# A nanobody and an HTH hxlR-type domain

The target is an HTH hxlR-type domain-containing protein from Clostridia.

Target sequence: MSSHENCPCMAQCPLNRALKLIGGKWKMQILCSLHNNGPTRYNQLKRTLDGVSNTVLAGALRELEVDGLVVRREFLEVPVRVEYDIAEQSRSLIPILDQLGRWCDSLSAEGGNTANSGDDPADNGGAAL

Starting nanobody, numbered sequentially along the chain: QVQLVESGGGLVQAGGSLRLSCAASGFSSGMGIAAWYRQAPGKEREWVAAISSDGSETRYADSVKGRFTISRDNAKNTVYLQMNSLKPEDTAVYYCNVLILREGEEEKEYWGQGTQVTVSA

Backbone model:
């Protein structure tokens, strides 16, 4: 966990490399959406990602594709179409993103009752997680 | 503002060859999937060929396989249809169709005005 040679956690930190690949507001959401929904057309992906602009979505998809995390497939049938899908190497990232989301949920549960905790109201004497 | 201009049509005898061109302009990103369609008088428009954005994959209608070749030059934003061994049945108006994904816009299909190809018996 400590730095490698010449201070790797400062310059060559794996977390900094991860941020370069999947950082920002939309890249993780794109990956999760493609994993959950399978191959998706651009306009459908934009509708699923509430609030994303065309400029931001197109740029994020291009970067994800260049980085090998998303694949863009062209289908030469009638009518022609383009679909985006999660790349094979990105599948191992999905459980990690799920754990990150669960960690975020645990912060809400620490501060109060969660919306999806169904047993907390039934336990009159206990604190629930 | 996106414009597709077809050229290269004309009159040719059966067995002859023509090369159609479709030059695209007026967009900020690269030209995407491209296709050729044709429409003979009194018939529905039919698909002829398609090519992927990088040119690595092509598809052809059964009626033209082995005779027609679709290609592209992305430096010129131009798509071509080389038509060999032409038959009278190939007589039609040929249309260029391009799927362009532009920054800030939805996926959009664009069509040219068409170029006439006439094959005499």
């Amino acid at each position: 966990m400590s730095s490698h040679e010449n201070c790797p956690c400062m310059a060559q930190c794996p977390l900094n490399r991860a941020l370069k690949l999947i950082g920002g507001k939309w890249k993780m959401q794109i990956l999760c959406s493609l994993h959950n929904n399978g191959p998706t057309r651009y306009n459908q992906l934009k509708r699923t990602l509430d609030g994303v602009s065309n400029t931001v979505l197109a740029g994020a998809l291009r970067e994800l594709e260049v980085d090998g995390l998303v694949v863009r497939r062209e289908f030469l049938e009638v009518p022609v179409r383009v679909e985006y899908d999660i790349a094979e190497q990105s599948r191992s990232l999905i459980p990690i993103l799920d754990q990150l989301g669960r960690w975020c949920d645990s912060l809400s549960a620490e501060g109060g009752n969660t919306a999806n905790s169904g047993d907390d109201p039934a336990d009159n004497g206990g604190a629930a997680l | 503002q996106v414009q597709l201009v077809e050229s290269g049509g004309g009159l040719v005898q059966a067995g002859g060859s023509l090369r159609l061109s479709c030059a695209a302009s007026g967009f900020s990103s690269g030209m995407g999937i491209a296709a050729w369609y044709r429409q003979a008088p009194g018939k529905e428009r039919e698909w002829v060929a398609a090519i992927s954005s990088d040119g690595s994959e092509t598809r052809y209608a059964d009626s033209v396989k082995g005779r027609f070749t679709i290609s592209r030059d992305n430096a010129k934003n131009t798509v071509y249809l080389q038509m060999n061994s032409l038959k009278p049945e190939d007589t039609a108006v040929y249309y260029c169709n391009v799927l362009i994904l532009r920054e800030g816009e939805e996926e959009k299909e664009y069509w040219g005005q068409g170029t006439q190809v006439t094959v005499s018996a």

Every structure here is modeled, and every verdict on binding is a prediction from that model, not a measurement.

## CDR3 and the surface around target Y42

True or false: L99Y, E106D and E107D in CDR3 would cost the binder some of its binding? True, predicted binding falls below that of the parent sequence (the best design so far), and the mutations are dropped. In the parent, L99 rests on target R81, while E107 forms a salt bridge with target R41 and lies against Y42. E106 has no stable partner. A shorter aspartate at 107 may not reach as well, but the variant cannot be placed reliably enough to tell.

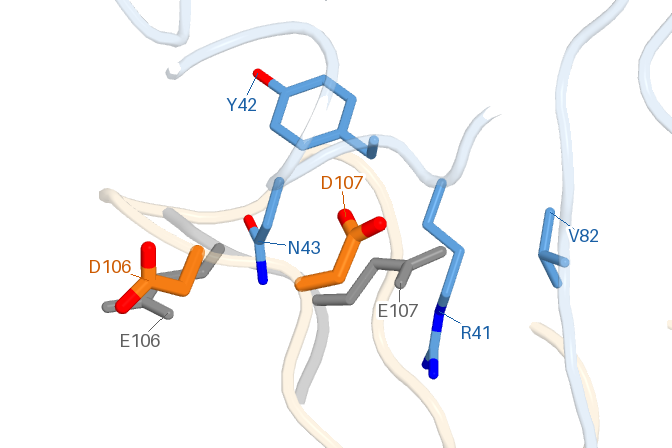
Binder mutations E107D and E106D near target R41, Y42 and N43, with old side chains in gray, new ones in orange and target residues in blue. Dashes in these pictures mark polar contacts in a single prediction; the description keeps to bonds found in a majority of the models.

Does binding survive E103Y and E105Y in CDR3 intact? Yes, it is predicted to be about the same, so the parent sequence stays. The glutamates only graze target T55 and N54. Y103 now meets target A58, and Y105 settles among Y42, A58, L61, R62, E65 and Y84, hydrogen bonding to the last two. Binder E106 also gains target N54 and Y42. This surface can evidently accommodate an aromatic ring, yet more contact need not mean a better design.

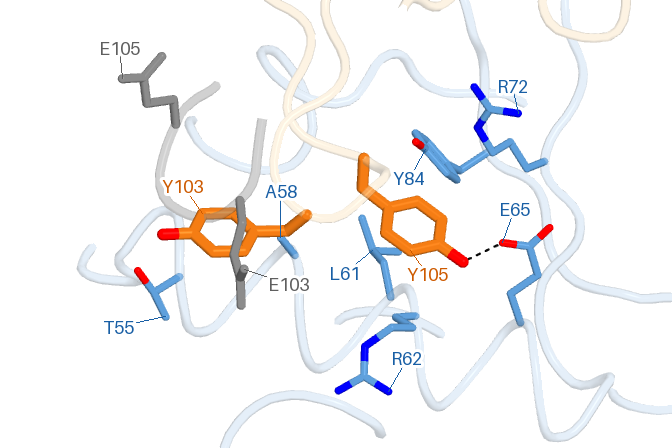
E105Y and E103Y near target A58, R62, E65 and Y84, with the old binder laid onto the new pose.

Are S53R and T58Y in CDR2, with L99H and G104L in CDR3, harmful or helpful to the complex? Very harmful, by prediction, and they are discarded. The parent's S53 hydrogen bonds to target E74 through both backbone and side chain, and G104 makes a backbone hydrogen bond to target N54. L99 sits on target R81, and T58 skims L76. Large side chains could crowd the sites of serine and glycine, though no dependable pose emerges to confirm this.

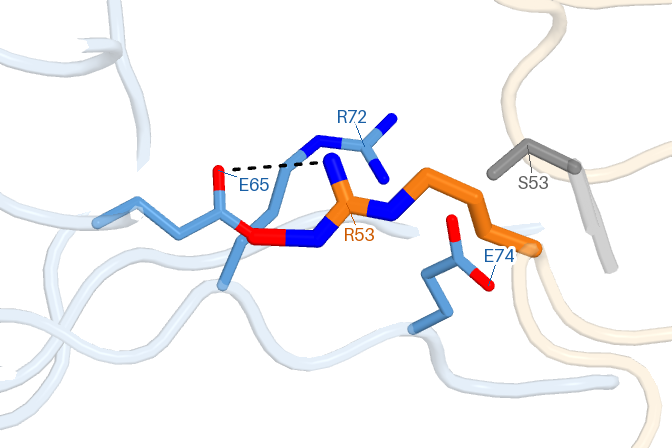
Binder mutation S53R beside target E65, R72 and E74.

Would E105D and E107P in CDR3 disrupt binding? Yes, predicted binding weakens, and the parent sequence stands. Binder E105 has little contact to lose, but proline at 107 removes the charge that pairs with target R41 and constrains the backbone. That is a plausible cause, although the variant's position on the target is uncertain.

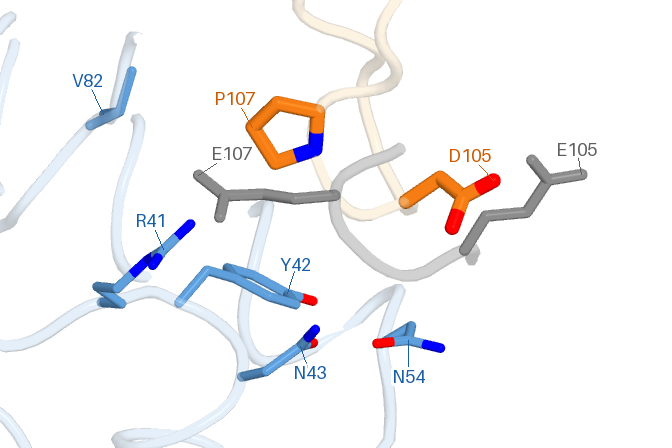
E107P and E105D near target R41, Y42 and N54.

## The CDR loops along target E74 and L76

How do S29Y and I33A in CDR1, S52N in CDR2 and E106Y in CDR3 rate for affinity: positive, negative or null? Positive, the model predicts, and all four enter the parent sequence. Two positions without stable contacts acquire them: Y29 lies on target A58 and R62, and Y106 on target Y42 and Y84. I33 had covered target E74, L76, V80 and V82. The smaller A33 keeps V80 and makes a backbone hydrogen bond to E74, perhaps because the loop can approach more closely. N52 adds target E74 to the serine's contact with L76.

Elsewhere, binder Y37 reaches target V78, and E107 trades its salt bridge with target R41 for one with R72 while also meeting V82. The credit belongs to the set as a whole.

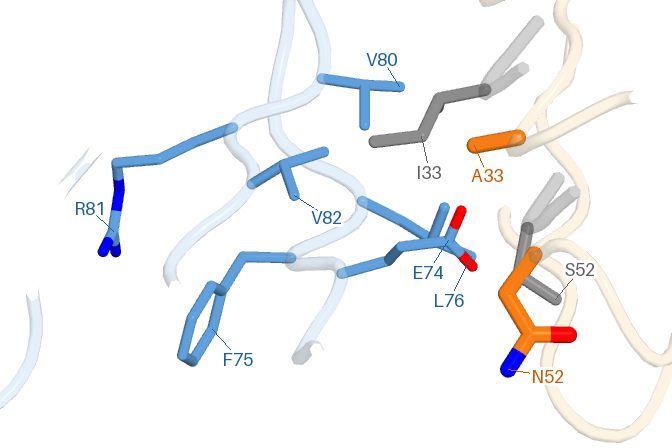
I33A and S52N beside target E74, L76, V80 and V82.

Is this binder improved by I51W and E57M in CDR2, with E103K and Y106W in CDR3? It appears not: predicted binding is far worse, and none is kept. Binder I51 and E57 lie at the edge of the interface, whereas E103 touches target T55 and Y106 fits against Y42 and Y84. The tryptophans may be too bulky, or the charge reversal unwelcome, but the model finds no trustworthy pose to settle it.

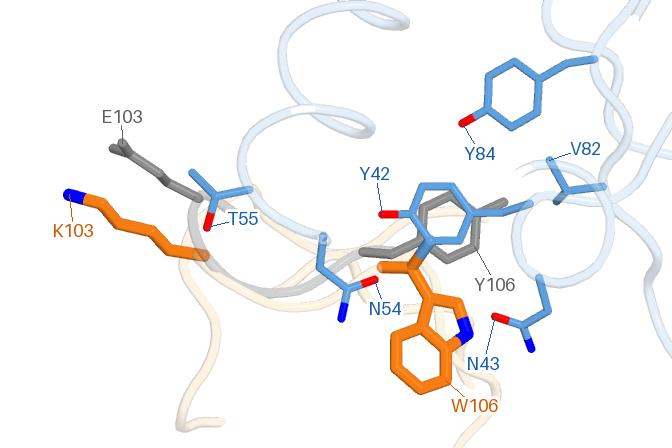
Y106W and E103K near target Y42, T55 and Y84.

True or false: I51M in CDR2 and G104Q in CDR3 would cost the binder some binding? False, predicted binding is roughly retained, and the parent sequence carries on unchanged. Either residue at 51 only brushes target L76. Q104 stays marginal too, grazing target N54 where glycine grazed N54 and T55. Binder A50 slips off target L76, apparently at little cost.

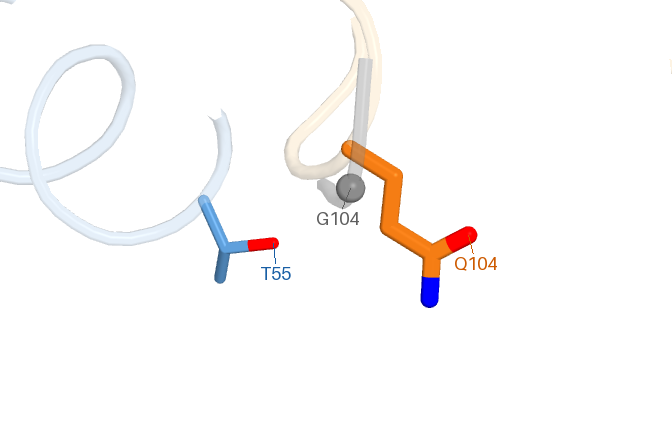
Binder mutation G104Q near target T55.

Does binding survive Y29S and A33P in CDR1 intact? No, it is predicted to weaken, so the pair is rejected. S29 gives up the tyrosine's hold on target A58 and hardly reaches R62. P33 contacts target E74, V80 and V82, but proline has no backbone NH to donate, and the hydrogen bond to E74 disappears. Binder E107 also loses its salt bridge to target R72 and a hydrogen bond to Y84. Either mutation could be responsible.

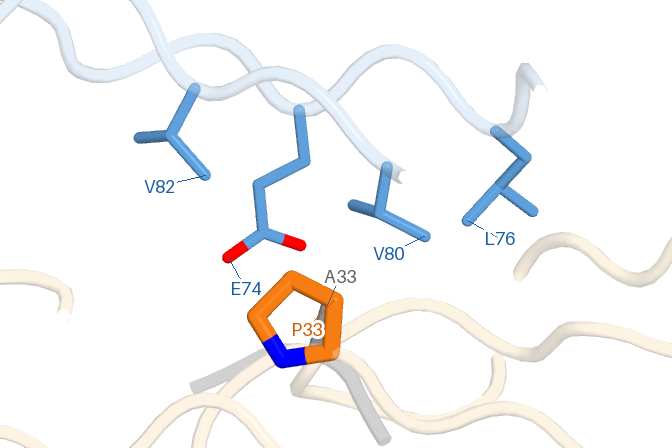
A33P among target E74, L76, V80 and V82.

Are S53E and R59L in CDR2 harmful or helpful? Strongly harmful in the prediction, and both are left behind. E53 gains a salt bridge to target R72, but replaces the serine's side-chain hydrogen bond to E74 with a negative charge close to that acid. L59 still leans on target L76 but cannot make arginine's hydrogen bond to its backbone. Binder Y37, A50 and E107 also lose contacts. The new salt bridge seems too little to offset all this.

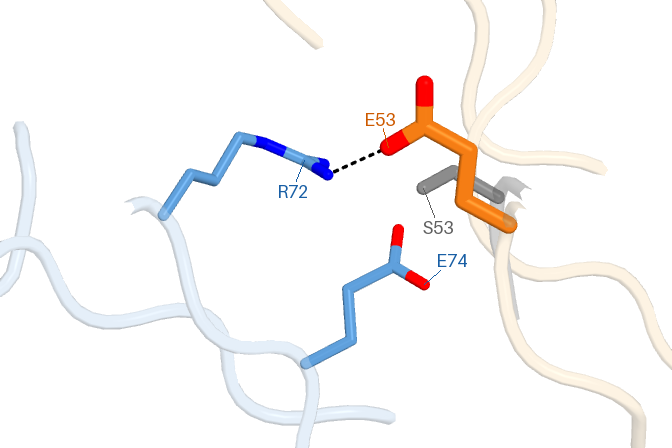
S53E beside target R72 and E74.

Would Y29M in CDR1 and N52M in CDR2 disrupt binding? Yes, modeled binding declines, and the parent sequence is retained. M29 keeps target R62 but not A58, and binder E103 leaves target T55. M52 touches target E74 and L76, just as asparagine does. A flexible methionine may cover the helix less well than a flat ring, though the change at 52 could also matter.

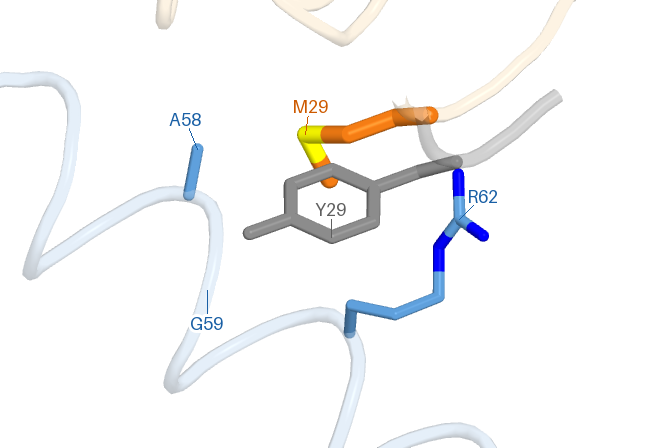
Y29M near target A58, G59 and R62.

## Target E65, R72 and their neighbors

How do G32R in CDR1, E57Q in CDR2 and R102I in CDR3 rate for affinity: positive, negative or null? Positive, by prediction, and the three join the parent sequence. G32 scarcely meets the target, whereas R32 forms a salt bridge with target E65 and lies along R72, despite their like charges. Position 57 remains peripheral, and 102 still has no stable partner. Binder E103 loses target T55, and E107 loses V82 and Y84. The new salt bridge is the likeliest source of the gain, though it is not tested alone.

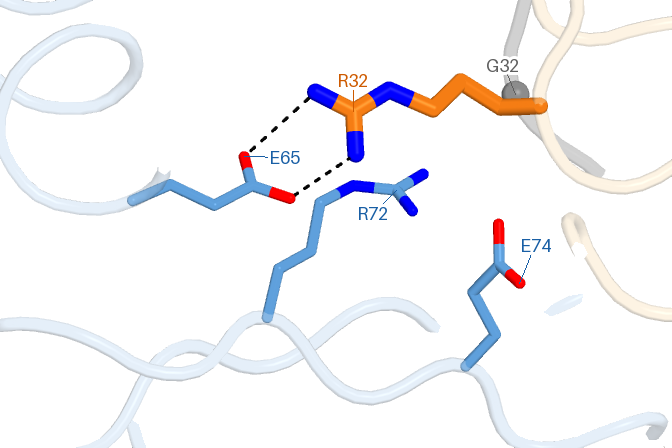
G32R beside target E65, R72 and E74.

Is this binder improved by I51V in CDR2 and L101G in CDR3? It appears so: predicted binding rises, and this becomes the parent sequence. V51 skims target L76 as isoleucine did, G101 gives up a faint touch on target R62, and binder R32 now sits near that same positive residue. These contacts do not explain the gain.

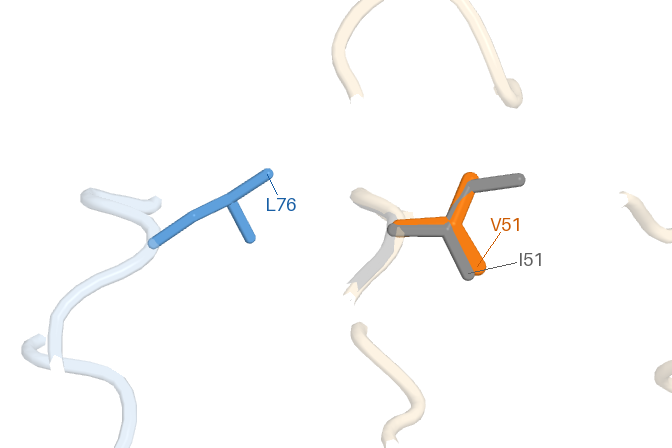
Binder mutation I51V near target L76.

True or false: Y29F in CDR1, with N52D and S53N in CDR2, would cost the binder some binding? True, the predicted loss is large, and the parent sequence stays. Its Y29 rests on target R62, while N52 and S53 both engage target E74. Each mutation looks conservative, but D52 would bring a negative charge to that acid, and N53 needs more room than serine. With no reliable pose, these remain inferences.

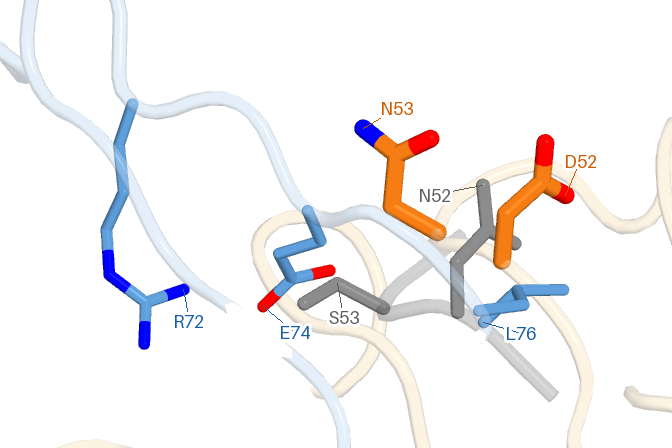
S53N and N52D near target R72, E74 and L76.

Does binding survive R32E in CDR1 and V51A in CDR2 intact? No, predicted binding drops sharply, and neither is adopted. V51 has only a glancing contact with target L76, while R32 pairs with target E65. Glutamate might seem suited to the nearby target R62 and R72, but it would turn the E65 attraction into repulsion. That probably matters, though the model cannot place this variant with confidence.

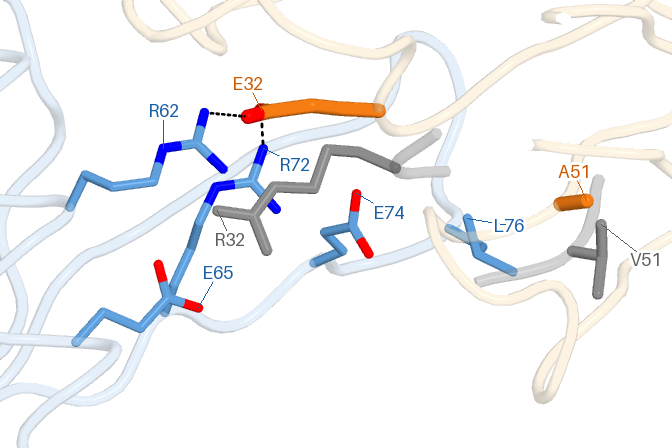
R32E and V51A with target R62, E65, R72, E74 and L76.

## The contacts at target E74 and Y84

Are S53D in CDR2 and E107D in CDR3 harmful or helpful? Harmful, the model predicts, so they are set aside. D107 preserves the salt bridge to target R72, and D53 makes one too. However, D53 lacks the serine's side-chain hydrogen bond to target E74 and puts its charge near both E74 and E65. Binder N52 loses target E74, and Y106 loses A58 and its hydrogen bond to Y84. As with E53, an acid here seems a poor trade.

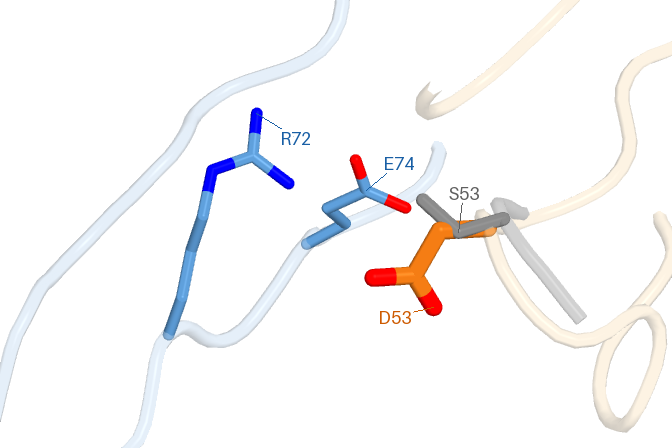
S53D beside target R72 and E74.

Would A33Y in CDR1, S53H in CDR2 and E105M in CDR3 disrupt binding? Yes, severely in the prediction, and the parent sequence holds. H53 keeps the hydrogen bonding to target E74, and M105 exchanges a faint contact with target A58 for packing against N54. Y33 covers target L76 and V80 but loses the backbone hydrogen bond to E74, and binder Y106 no longer bonds to target Y84. A large ring at 33 may hold the loop away from the strand.

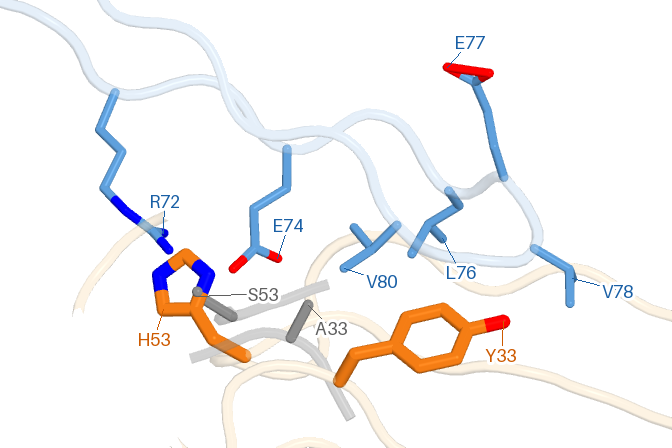
A33Y and S53H near target E74, L76 and V80.

How do A33R in CDR1, N52K in CDR2 and Y106K in CDR3 rate for affinity: positive, negative or null? Strongly negative, by prediction, and they are not kept. Positive charges near target E74 sound attractive, but A33 and N52 already fit against it, and long side chains may not. K106 also removes the ring that contacts target Y42, A58 and Y84. No credible pose is available to separate these effects.

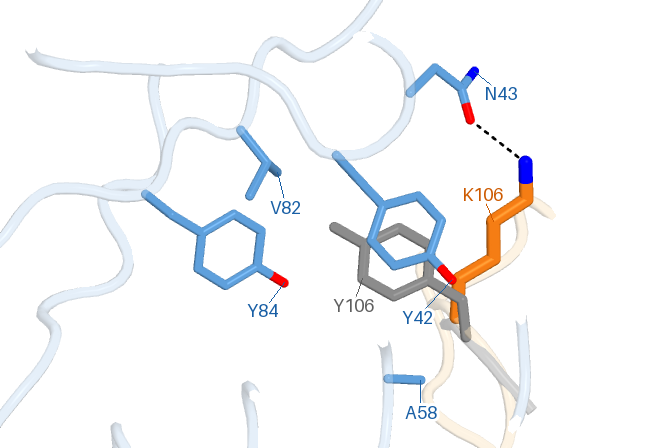
Y106K near target Y42, A58 and Y84.

## What this target wants

The best design carries S29Y, G32R, I33A, I51V, S52N, E57Q, L101G, R102I and E106Y. It has a confidently modeled interface and is predicted to bind far better than the starting nanobody.

Final sequence: QVQLVESGGGLVQAGGSLRLSCAASGFSYGMRAAAWYRQAPGKEREWVAAVNSDGSQTRYADSVKGRFTISRDNAKNTVYLQMNSLKPEDTAVYYCNVLIGIEGEYEKEYWGQGTQVTVSA

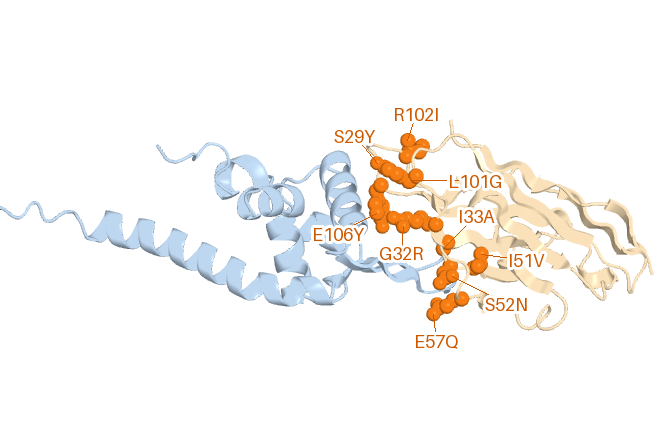
The final complex, with the target in pale blue, the binder in pale orange and the side chains that differ from the start as orange spheres.

The predictions favor compact binder residues around target E74: alanine at 33, with its backbone free to hydrogen bond, asparagine at 52 and serine at 53. The target's L76–V80 loop takes nonpolar contact from binder A33, Y37, W47 and A50, while R59 lies on L76 and bonds to its backbone. Tyrosines suit binder 29, against target R62, and 106, against Y42, A58 and Y84. Binder G104 adds a backbone hydrogen bond to target T55. The favored charges are arginine at 32 for target E65 and glutamate at 107 for target R72.

The predictions argue against acids at binder 32, 52 and 53, proline or bulky residues at 33, and replacing S53, Y29, Y106 or E107. Every trial combines mutations, so these preferences are inferred from groups. An added salt bridge or a wider contact is not enough by itself, and it tends to fail when existing hydrogen bonds are lost along the way.